User: The target is TsaE, a tRNA threonylcarbamoyladenosine biosynthesis protein from Bacillota: MVVYFGSFFERNNKETILFAGKKISLWGKCPLLSFIIKDAEAMKKLGEILGSLLNEGNIVCLSGELGAGKTVLAGGIAKGLGVKEHVTSPTFTLIKEYKGKFPLYHVDVYRLDDPAEIFELGLDEYLYGQGVTVIEWADRIKEYLIADYMNIKIEKLGDEKRMVKISSNSSNYTHITRELERKCTFLR

The starting nanobody is: QVQLVESGGGLVQAGGSLRLSCAASGSTFNILSEGWYRQAPGKQRELVAVILRSGVTDYADSVEGRSTISSDNAKNTVYLQLSSLKPEDTAVYYCNAYLRRRDSGSGPYDYWGQGTQVTVSS

Structure prediction before any mutation:
Amino acid sequence: MVVYFGSFFERNNKETILFAGKKISLWGKCPLLSFIIKDAEAMKKLGEILGSLLNEGNIVCLSGELGAGKTVLAGGIAKGLGVKEHVTSPTFTLIKEYKGKFPLYHVDVYRLDDPAEIFELGLDEYLYGQGVTVIEWADRIKEYLIADYMNIKIEKLGDEKRMVKISSNSSNYTHITRELERKCTFLR
Amino acid sequence: QVQLVESGGGLVQAGGSLRLSCAASGSTFNILSEGWYRQAPGKQRELVAVILRSGVTDYADSVEGRSTISSDNAKNTVYLQLSSLKPEDTAVYYCNAYLRRRDSGSGPYDYWGQGTQVTVSS
């Protein structure tokens, strides 16, 4: 539900009817793109829900420190895409391909010495292909990613708890982020 | 354009308390979360406490039970109350806001303050 016309304001008091009629708050319509994830099982479930929403050509970039849960999330995404194999980090192989309802390309660029090497590896063929690409450590190659992508940043709160921040460089992922928010309220 | 300014740091004895403040200025319409991070010498910056737009709060294990994050929307200010301070709480504390700029098809993005030093003496 959208406001709102009447007099209102937000942090600047010109554009919303904040508080004027506390009976009418319409800012709850913004999607939540931040989640608190209690453990690895919940992280995998988040990935599974996300994977079920992805389509051909979608790119998901994962960032976070070592041990934050990037590979757990990638495994969930693979499960949501119908991948049957156990998914492991391709840190040393750089790229692994899996079969699901679309091809899944699991990429890890941690060990890449020169980001431009992604072209020798043919990463652009995966990015423009018919599959879903999941990239761990994508910040290392971000300036070479000219395609639309979703970004998921995982930050530790403790041994098991994580903060997950979701963003995109394109409005093309808006439907996916809305559906993810809707379905993830069940996981609370 | 978005500016975050921390205050409230300083020297305190172990067992003491501090309240950190983060005042935001600039135009921000879609704040999704606000948080406090800290970085001790030689360590990576770590998340300490977060408050989501929904009002949900959570805390790092290391400060659970002795910290409270809260906000005062009228002042555009977020607070972190720390109590029962320990020498290992010594760090530079940073305020963070995760927000999307108005009329942007991209984001959200992180915005950071300059940091405020907290030193806990034994």
């Amino acid at each position: 539900m959208v406001v709102y016309f009447g007099s209102f304001f937000e942090r600047n008091n010109k554009e919303t009817i904040l508080f004027a009629g506390k009976k009418i708050s319409l800012w709850g319509k913004c999607p939540l793109l931040s989640f608190i994830i209690k453990d690895a099982e919940a992280m995998k479930k988040l990935g599974e829900i996300l994977g079920s929403l992805l389509n051909e050509g979608n790119i998901v970039c994962l960032s976070g420190e070592l041990g934050a849960g990037k590979t757990v999330l990638a495994g969930g995404i693979a499960k949501g895409l119908g991948v049957k194999e156990h998914v492991t980090s391709p840190t040393f192989t750089l790229i692994k391909e899996y079969k699901g309802k679309f091809p899944l390309y699991h990429v890890d660029v941690y060990r890449l010495d020169d980001p431009a090497e992604i072209f020798e590896l043919g990463l652009d063929e995966y990015l423009y292909g018919q599959g879903v690409t999941v990239i761990e450590w994508a910040d290392r190659i971000k300036e070479y990613l000219i395609a639309d992508y979703m970004n998921i940043k995982i930050e530790k709160l403790g041994d098991e708890k994580r903060m997950v921040k979701i963003s995109s460089n394109s409005s093309n992922y808006t439907h996916i982020t809305r559906e993810l928010e809707r379905k993830c309220t069940f996981l609370r | 354009q978005v500016q975050l300014v921390e205050s409230g740091g300083g020297l305190v004895q172990a067992g003491g308390s501090l309240r950190l403040s983060c005042a935001a200025s600039g135009s921000t319409f879609n704040i999704l979360s606000e948080g406090w991070y800290r970085q001790a010498p030689g360590k990576q910056r770590e998340l300490v406490a977060v408050i989501l737009r929904s009002g949900v709060t959570d805390y790092a294990d290391s400060v659970e039970g002795r910290s409270t994050i809260s906000s005062d929307n009228a002042k555009n200010t977020v607070y972190l109350q720390l109590s029962s301070l320990k020498p290992e709480d010594t760090a530079v504390y940073y305020c963070n806001a995760y927000l999307r700029r108005r009329d942007s098809g991209s984001g959200p993005y992180d915005y950071w303050g300059q940091g405020t030093q907290v030193t806990v003496s034994s």

Where does it sit?

Advisor: Largely against the target's strands. Numbered sequentially along each chain, the binder's Leu47, Val50 and Leu52 cover a hydrophobic patch formed by target Ile36, Leu157 and Met163. Binder Asp58 and Glu64 pair with target Lys161, while binder Tyr37, Asn96 and Asp110 meet target Lys165. CDR3 runs alongside target residues 166 to 171. The structures are models, and every effect on binding comes from a computed interface score rather than an experiment.

User: What does S106G/P108G do?

Advisor: It is predicted to impair binding severely. In CDR3, Ser106 rests against target Asn169, and Pro108 against target Leu33 and Ser167. The mutant cannot be placed reliably, perhaps because the glycines both remove those side chains and loosen the loop.

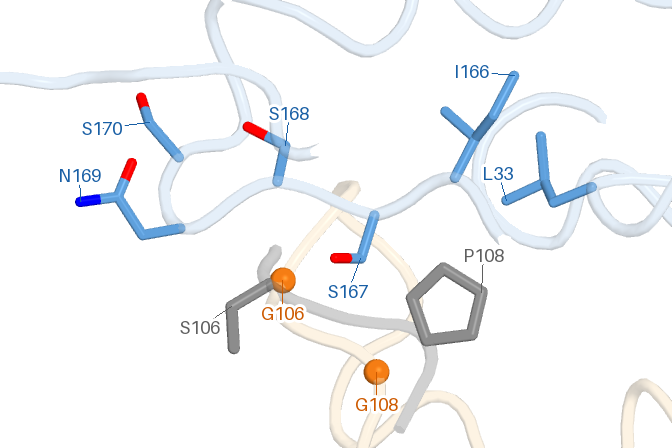
S106G/P108G near target Leu33, Ser167 and Asn169, with old side chains gray, new ones orange and target residues blue. The close-ups each come from a single predicted structure, whose polar contacts are dashed; the text goes by what most predictions agree on, which may be fewer bonds.

User: And L52P/Y98W?

Advisor: That mutant comes out far behind in the prediction, with no dependable placement. Leu52 in CDR2 covers target Ile36 and Met163, while Tyr98 in CDR3 lies against target Lys165 and hydrogen-bonds to the Ile166 backbone. Proline may distort CDR2, or tryptophan may be too bulky.

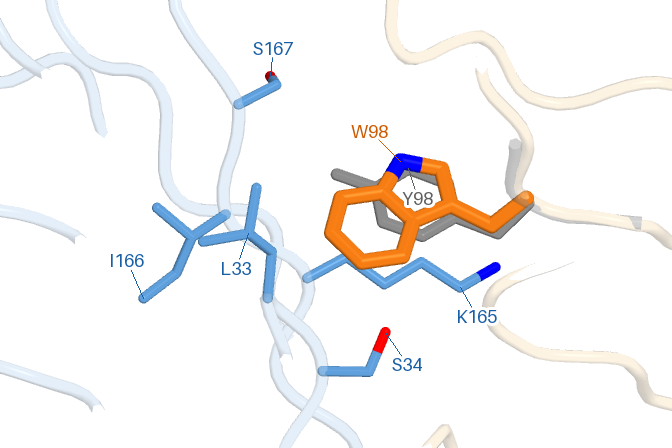
Y98W laid onto the parent's pose, near target Leu33, Lys165 and Ile166.

User: How does Y59F/P108L fare?

Advisor: It is far inferior by the score, and its position is uncertain. Tyr59 in CDR2 has a backbone hydrogen bond with target Lys161, which phenylalanine could in principle keep. Losing the rigid Pro108 ring beside target Leu33 may matter more, but the changes are not separated.

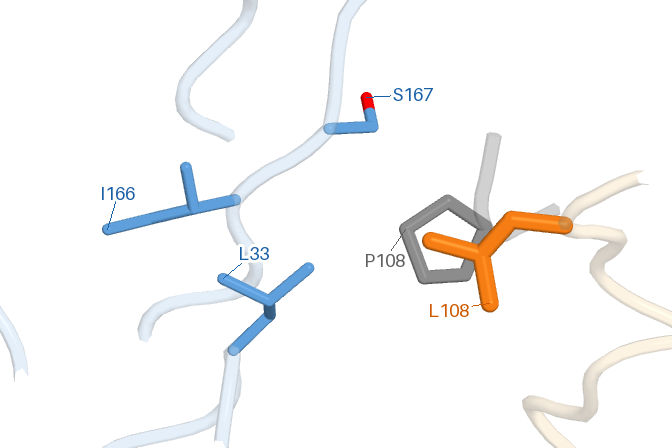
P108L laid onto the parent's pose, near target Leu33, Ile166 and Ser167.

User: What about Y98L/S106E?

Advisor: The pair is expected to hurt badly, and no convincing complex emerges. Leucine removes the aromatic ring beside target Lys165, while glutamate puts a charge next to target Asn169. This mutant alone cannot say which is responsible.

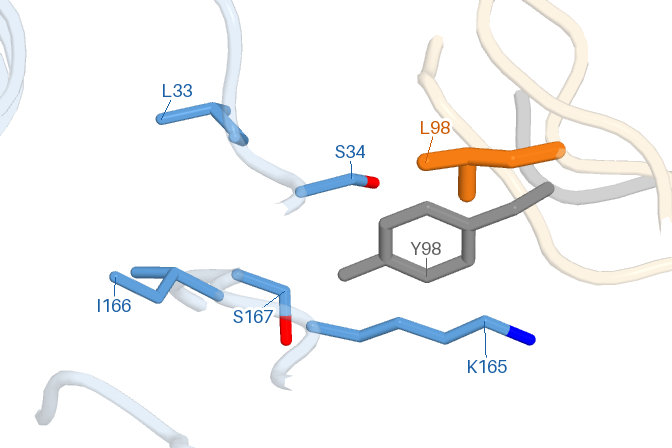
Y98L laid onto the parent's pose, near target Leu33, Lys165 and Ile166.

User: Next is I31L/G107T.

Advisor: It is predicted to be very damaging. Ile31 in CDR1 touches target Arg11, and Gly107 in CDR3 hydrogen-bonds backbone to backbone with target Ser168. The mutant has no trustworthy pose; possibly the branched threonine resists a backbone shape that glycine adopts easily.

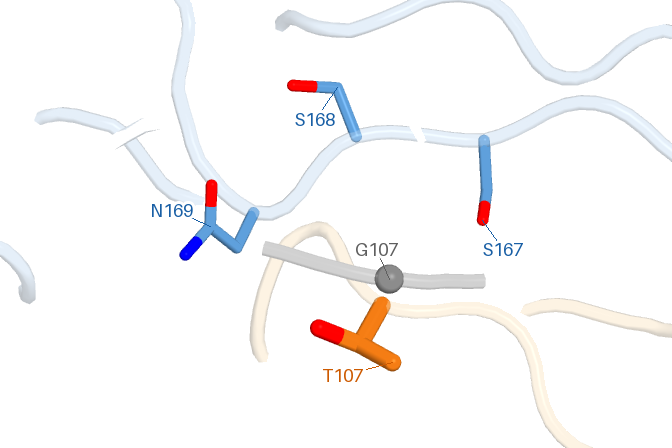
G107T beside target Ser167, Ser168 and Asn169.

User: What happens with Y98F/G105P?

Advisor: This is predicted to improve binding, and it becomes the parent sequence. Phe98 gives up the hydrogen bond to target Ile166, but keeps Lys165 and reaches Leu33, a nonpolar neighbor that suits a bare ring. Pro105 loses glycine's backbone bond to target Ser171 and only grazes the surface. The pose shifts, bringing binder Arg100 against target Cys30. Better ring packing or a stiffer loop could explain the gain.

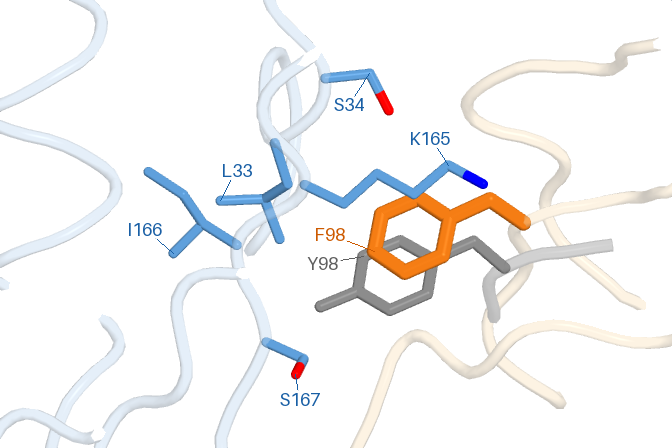
Y98F among target Leu33, Lys165 and Ile166.

User: And S54T/S106E on that parent?

Advisor: It comes out ahead in the prediction, so both changes are kept. In CDR2, Ser54 has no stable partner, whereas threonine, with its extra methyl, meets target Leu32. Glu106 stays against target Asn169. Binder Arg53 also gains a hydrogen bond to the target's Cys30 backbone, and Pro105 settles against target Ser171. Since glutamate is accommodated here, Y98L looks the likelier problem in Y98L/S106E, although the parent differs.

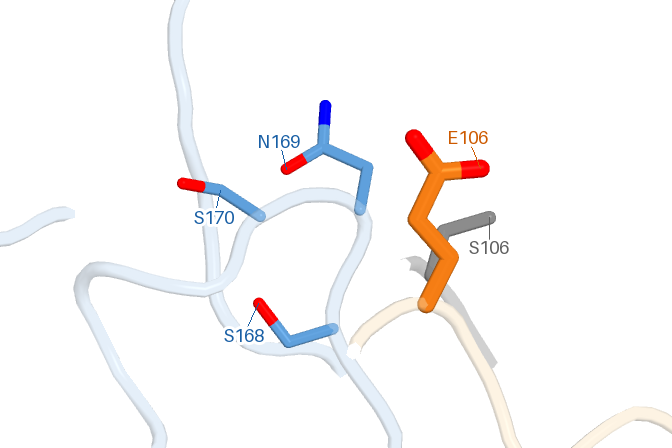
S106E beside target Ser168, Asn169 and Ser170.

User: What does N96S/F98N do?

Advisor: By the score it is much inferior, with no reliable pose. Asn96 in CDR3 hydrogen-bonds to target Lys165, which the shorter serine may not reach. Asparagine at 98 is also small and polar where the ring covers target Leu33 and Lys165.

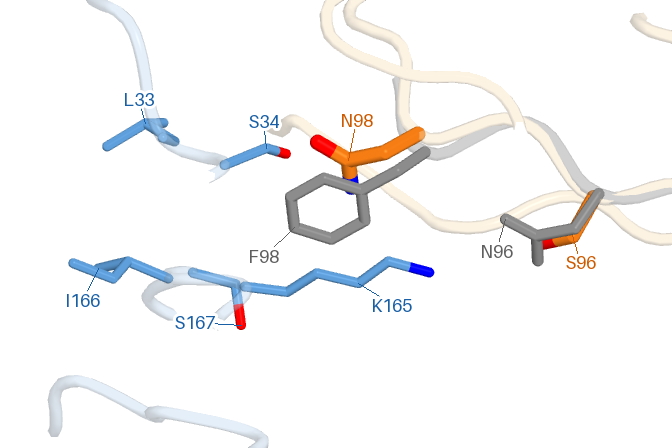
F98N/N96S laid onto the parent's pose, near target Leu33, Lys165 and Ile166.

User: How about T28I/R53D?

Advisor: The pair is predicted to be advantageous and enters the parent sequence. CDR1 position 28 has no lasting contact before or after. Arg53 gives up target Cys30 and Leu32, and the new aspartate merely brushes target Lys14. The binder shifts: its Arg100 now bonds to the Cys30 backbone and joins Phe98 against target Leu32, while its Asn30 and Leu32 lose contacts with target Cys30 and Leu33. The gain may come from this rearrangement, since the new side chains contribute little directly.

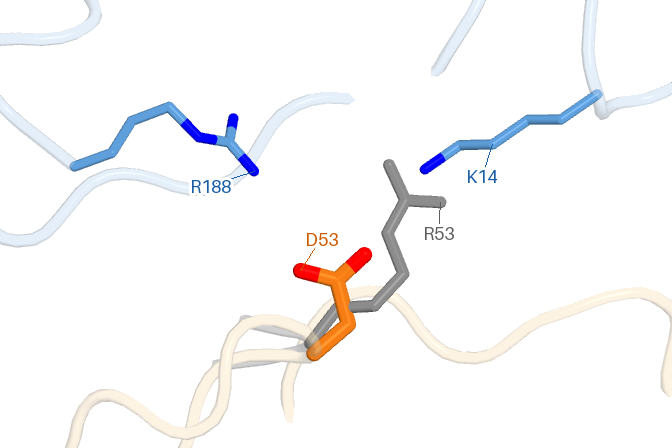
R53D near target Lys14 and Arg188, with the old binder laid onto the new pose.

User: What about R102L/Y109G?

Advisor: It is expected to hurt, and the parent stays. In this pose, CDR3 position 102 has no steady partner as either arginine or leucine. Tyr109, however, lies against target Leu32 and Ser167, and glycine loses both. That probably outweighs a hydrogen bond gained between binder Tyr37 and target Lys165.

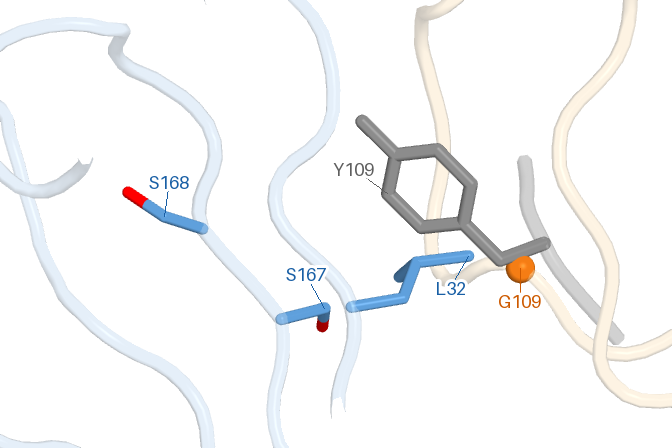
Y109G beside target Leu32, Ser167 and Ser168.

User: And F98Y/Y109A?

Advisor: It falls far behind in the prediction. Tyr98 recovers its bond to the target's Ile166 backbone but leaves Leu32, and Ala109 makes no stable contact. The pose moves, breaking the hydrogen bonds from binder Ser33 to target Ser34 and from binder Arg100 to target Cys30. Taking both rings off target Leu32 plausibly costs more than the restored bond returns.

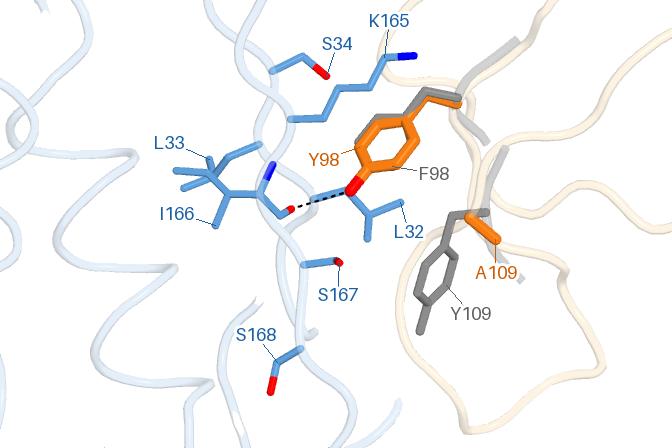
F98Y/Y109A near target Leu32, Lys165, Ile166 and Ser167.

User: How does V50A/D58E do?

Advisor: It is predicted to impair binding greatly. In CDR2, Ala50 keeps target Met163 but no longer reaches Ile36, whereas Glu58 retains aspartate's contacts, including the salt bridge to target Lys161. The binder shifts, its Leu52 leaving target Met163 and its Phe98 leaving target Leu32. An underfilled hydrophobic patch is the likelier cause, though V50A is not tested alone.

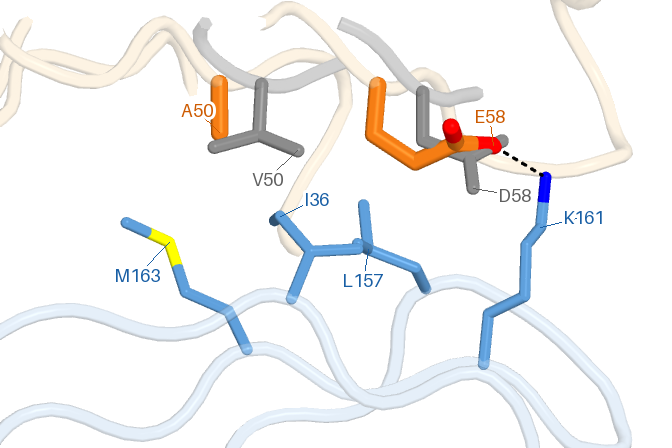
D58E/V50A among target Ile36, Leu157, Lys161 and Met163.

User: What is the result for D53Q/F98N?

Advisor: The mutant is predicted to be highly damaging and has no settled placement. Glutamine removes a charge that only skims target Lys14, while asparagine removes the ring against target Leu32 and Lys165. F98N is shared with an earlier large loss, which points toward position 98.

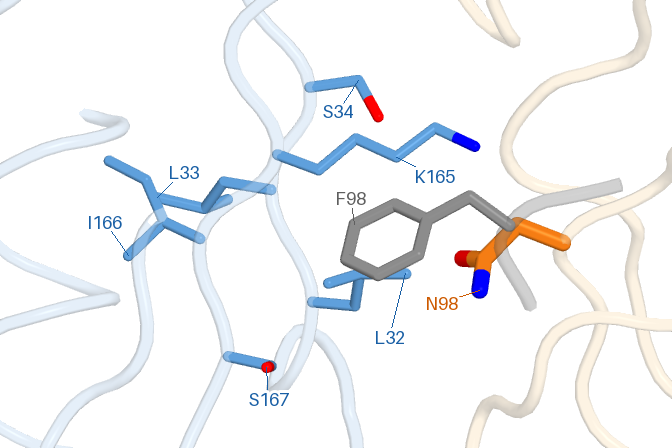
F98N near target Leu32, Leu33 and Lys165.

User: And V50L/V56E?

Advisor: It is far inferior by the score. Leu50 adds target Leu157 to valine's contacts. Val56 in CDR2 hardly reaches the target, whereas Glu56 lies against Ile36 and forms a salt bridge with Arg188. But the pose shifts, and binder Tyr59 and Glu64 lose target Lys161, while binder Ser33 loses target Ser34. The local gains seem to come at the expense of the wider fit.

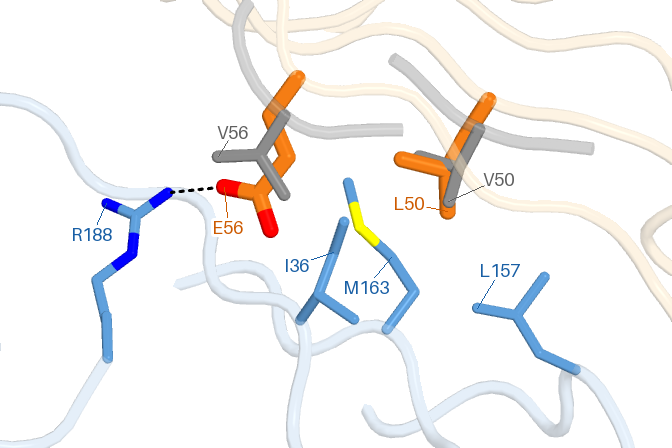
V50L/V56E among target Ile36, Leu157, Met163 and Arg188.

User: What does F98M/E106N do?

Advisor: It is expected to hurt considerably, and the complex becomes uncertain. Methionine is hydrophobic but lacks the flat, rigid face that Phe98 offers target Leu32 and Lys165. In the current parent, Glu106 forms a salt bridge with target Lys29, which neutral asparagine cannot do. Either loss could matter.

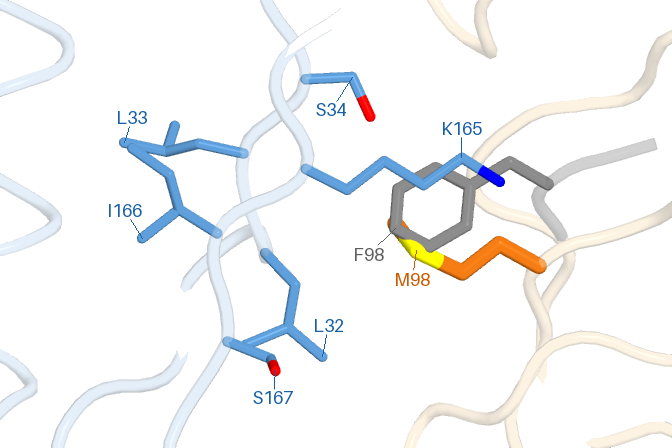
F98M near target Leu32, Leu33 and Lys165.

User: How about F29H/D110A?

Advisor: The prediction puts it far behind. Phe29 in CDR1 rests on target Glu15 and Leu26, while the more polar histidine meets Gly28 instead. Ala110 in CDR3 loses aspartate's salt bridge to target Lys165. As the pose moves, binder Phe98 and Tyr109 also leave target Leu32, and new contacts elsewhere apparently fail to compensate.

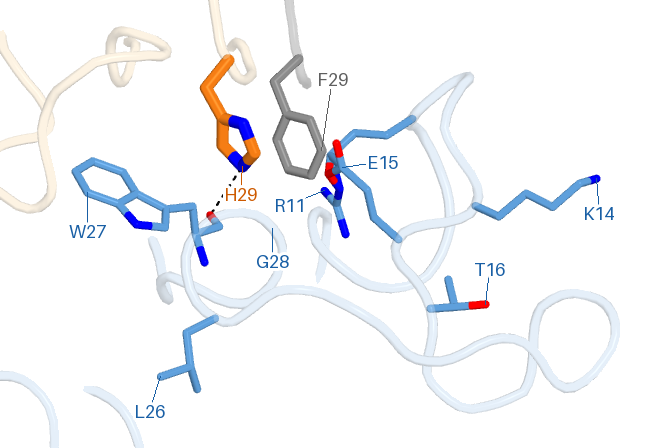
F29H near target Glu15, Leu26 and Gly28.

User: What about V50L/F98M?

Advisor: Binding is predicted to be sharply impaired, with no credible pose. Leucine may crowd the space Val50 fills against target Ile36 and Met163, and methionine again removes the ring at 98. Each change appears in another poor mutant, so neither can be cleared.

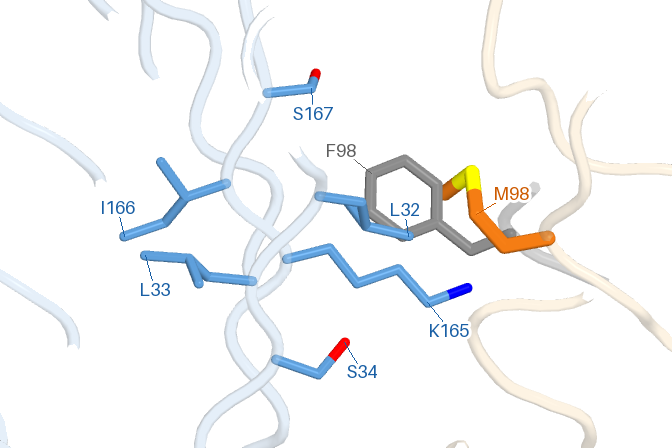
F98M beside target Leu32, Ser34 and Lys165.

User: And S33Q/T57I?

Advisor: It is predicted to be strongly damaging, and the binder cannot be positioned with confidence. Ser33 in CDR1 hydrogen-bonds to target Ser34, while Thr57 in CDR2 only grazes target Ile36. Glutamine may be too long for that close serine pairing, though the isoleucine could contribute too.

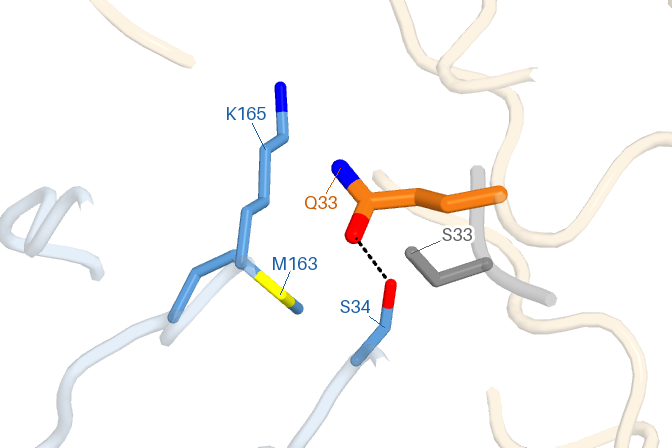
S33Q near target Ser34, Met163 and Lys165.

User: Which design is best overall?

Advisor: The one carrying T28I/R53D/S54T/Y98F/G105P/S106E. It is far superior to the start by the score, and its modelled interface is confident. Its sequence is: QVQLVESGGGLVQAGGSLRLSCAASGSIFNILSEGWYRQAPGKQRELVAVILDTGVTDYADSVEGRSTISSDNAKNTVYLQLSSLKPEDTAVYYCNAFLRRRDSPEGPYDYWGQGTQVTVSS

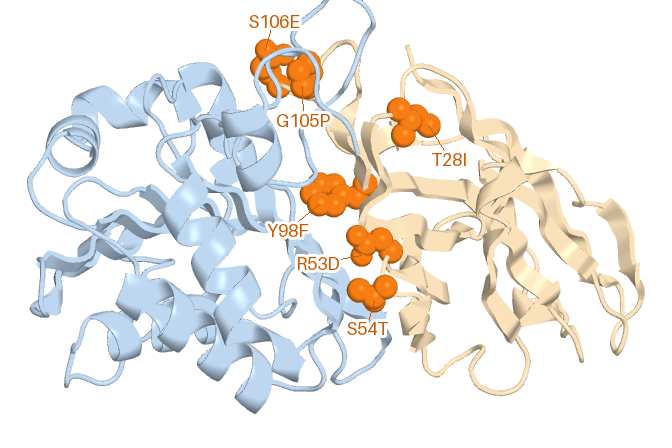
The whole final complex, with the target pale blue, the binder pale orange and side chains that differ from the start as orange spheres.

User: What does this target want from a binder?

Advisor: The predictions favor snug hydrophobic cover of target Ile36, Leu157 and Met163 by binder Leu47, Val50 and Leu52; mutants with a smaller or larger residue at 50 fare poorly. They also favor aromatic rings against target Leu32, from Phe98 and Tyr109, with Phe29 resting on target Leu26.

Around that packing, the preferred model pairs binder acids with target lysines: Asp58 and Glu64 with Lys161, Glu106 with Lys29, and Asp110 with Lys165. Hydrogen bonds run from binder Ser33 to target Ser34, Tyr37 to Glu155, Asn96 to Lys165, and Arg100 to the Cys30 backbone.

The predictions disfavor mutants that lose the ring at 98 or 109, enlarge Ser33, replace Gly107 or Pro108, or gain a new salt bridge while displacing established contacts. Because the changes all come in pairs, these preferences for individual positions remain inferences.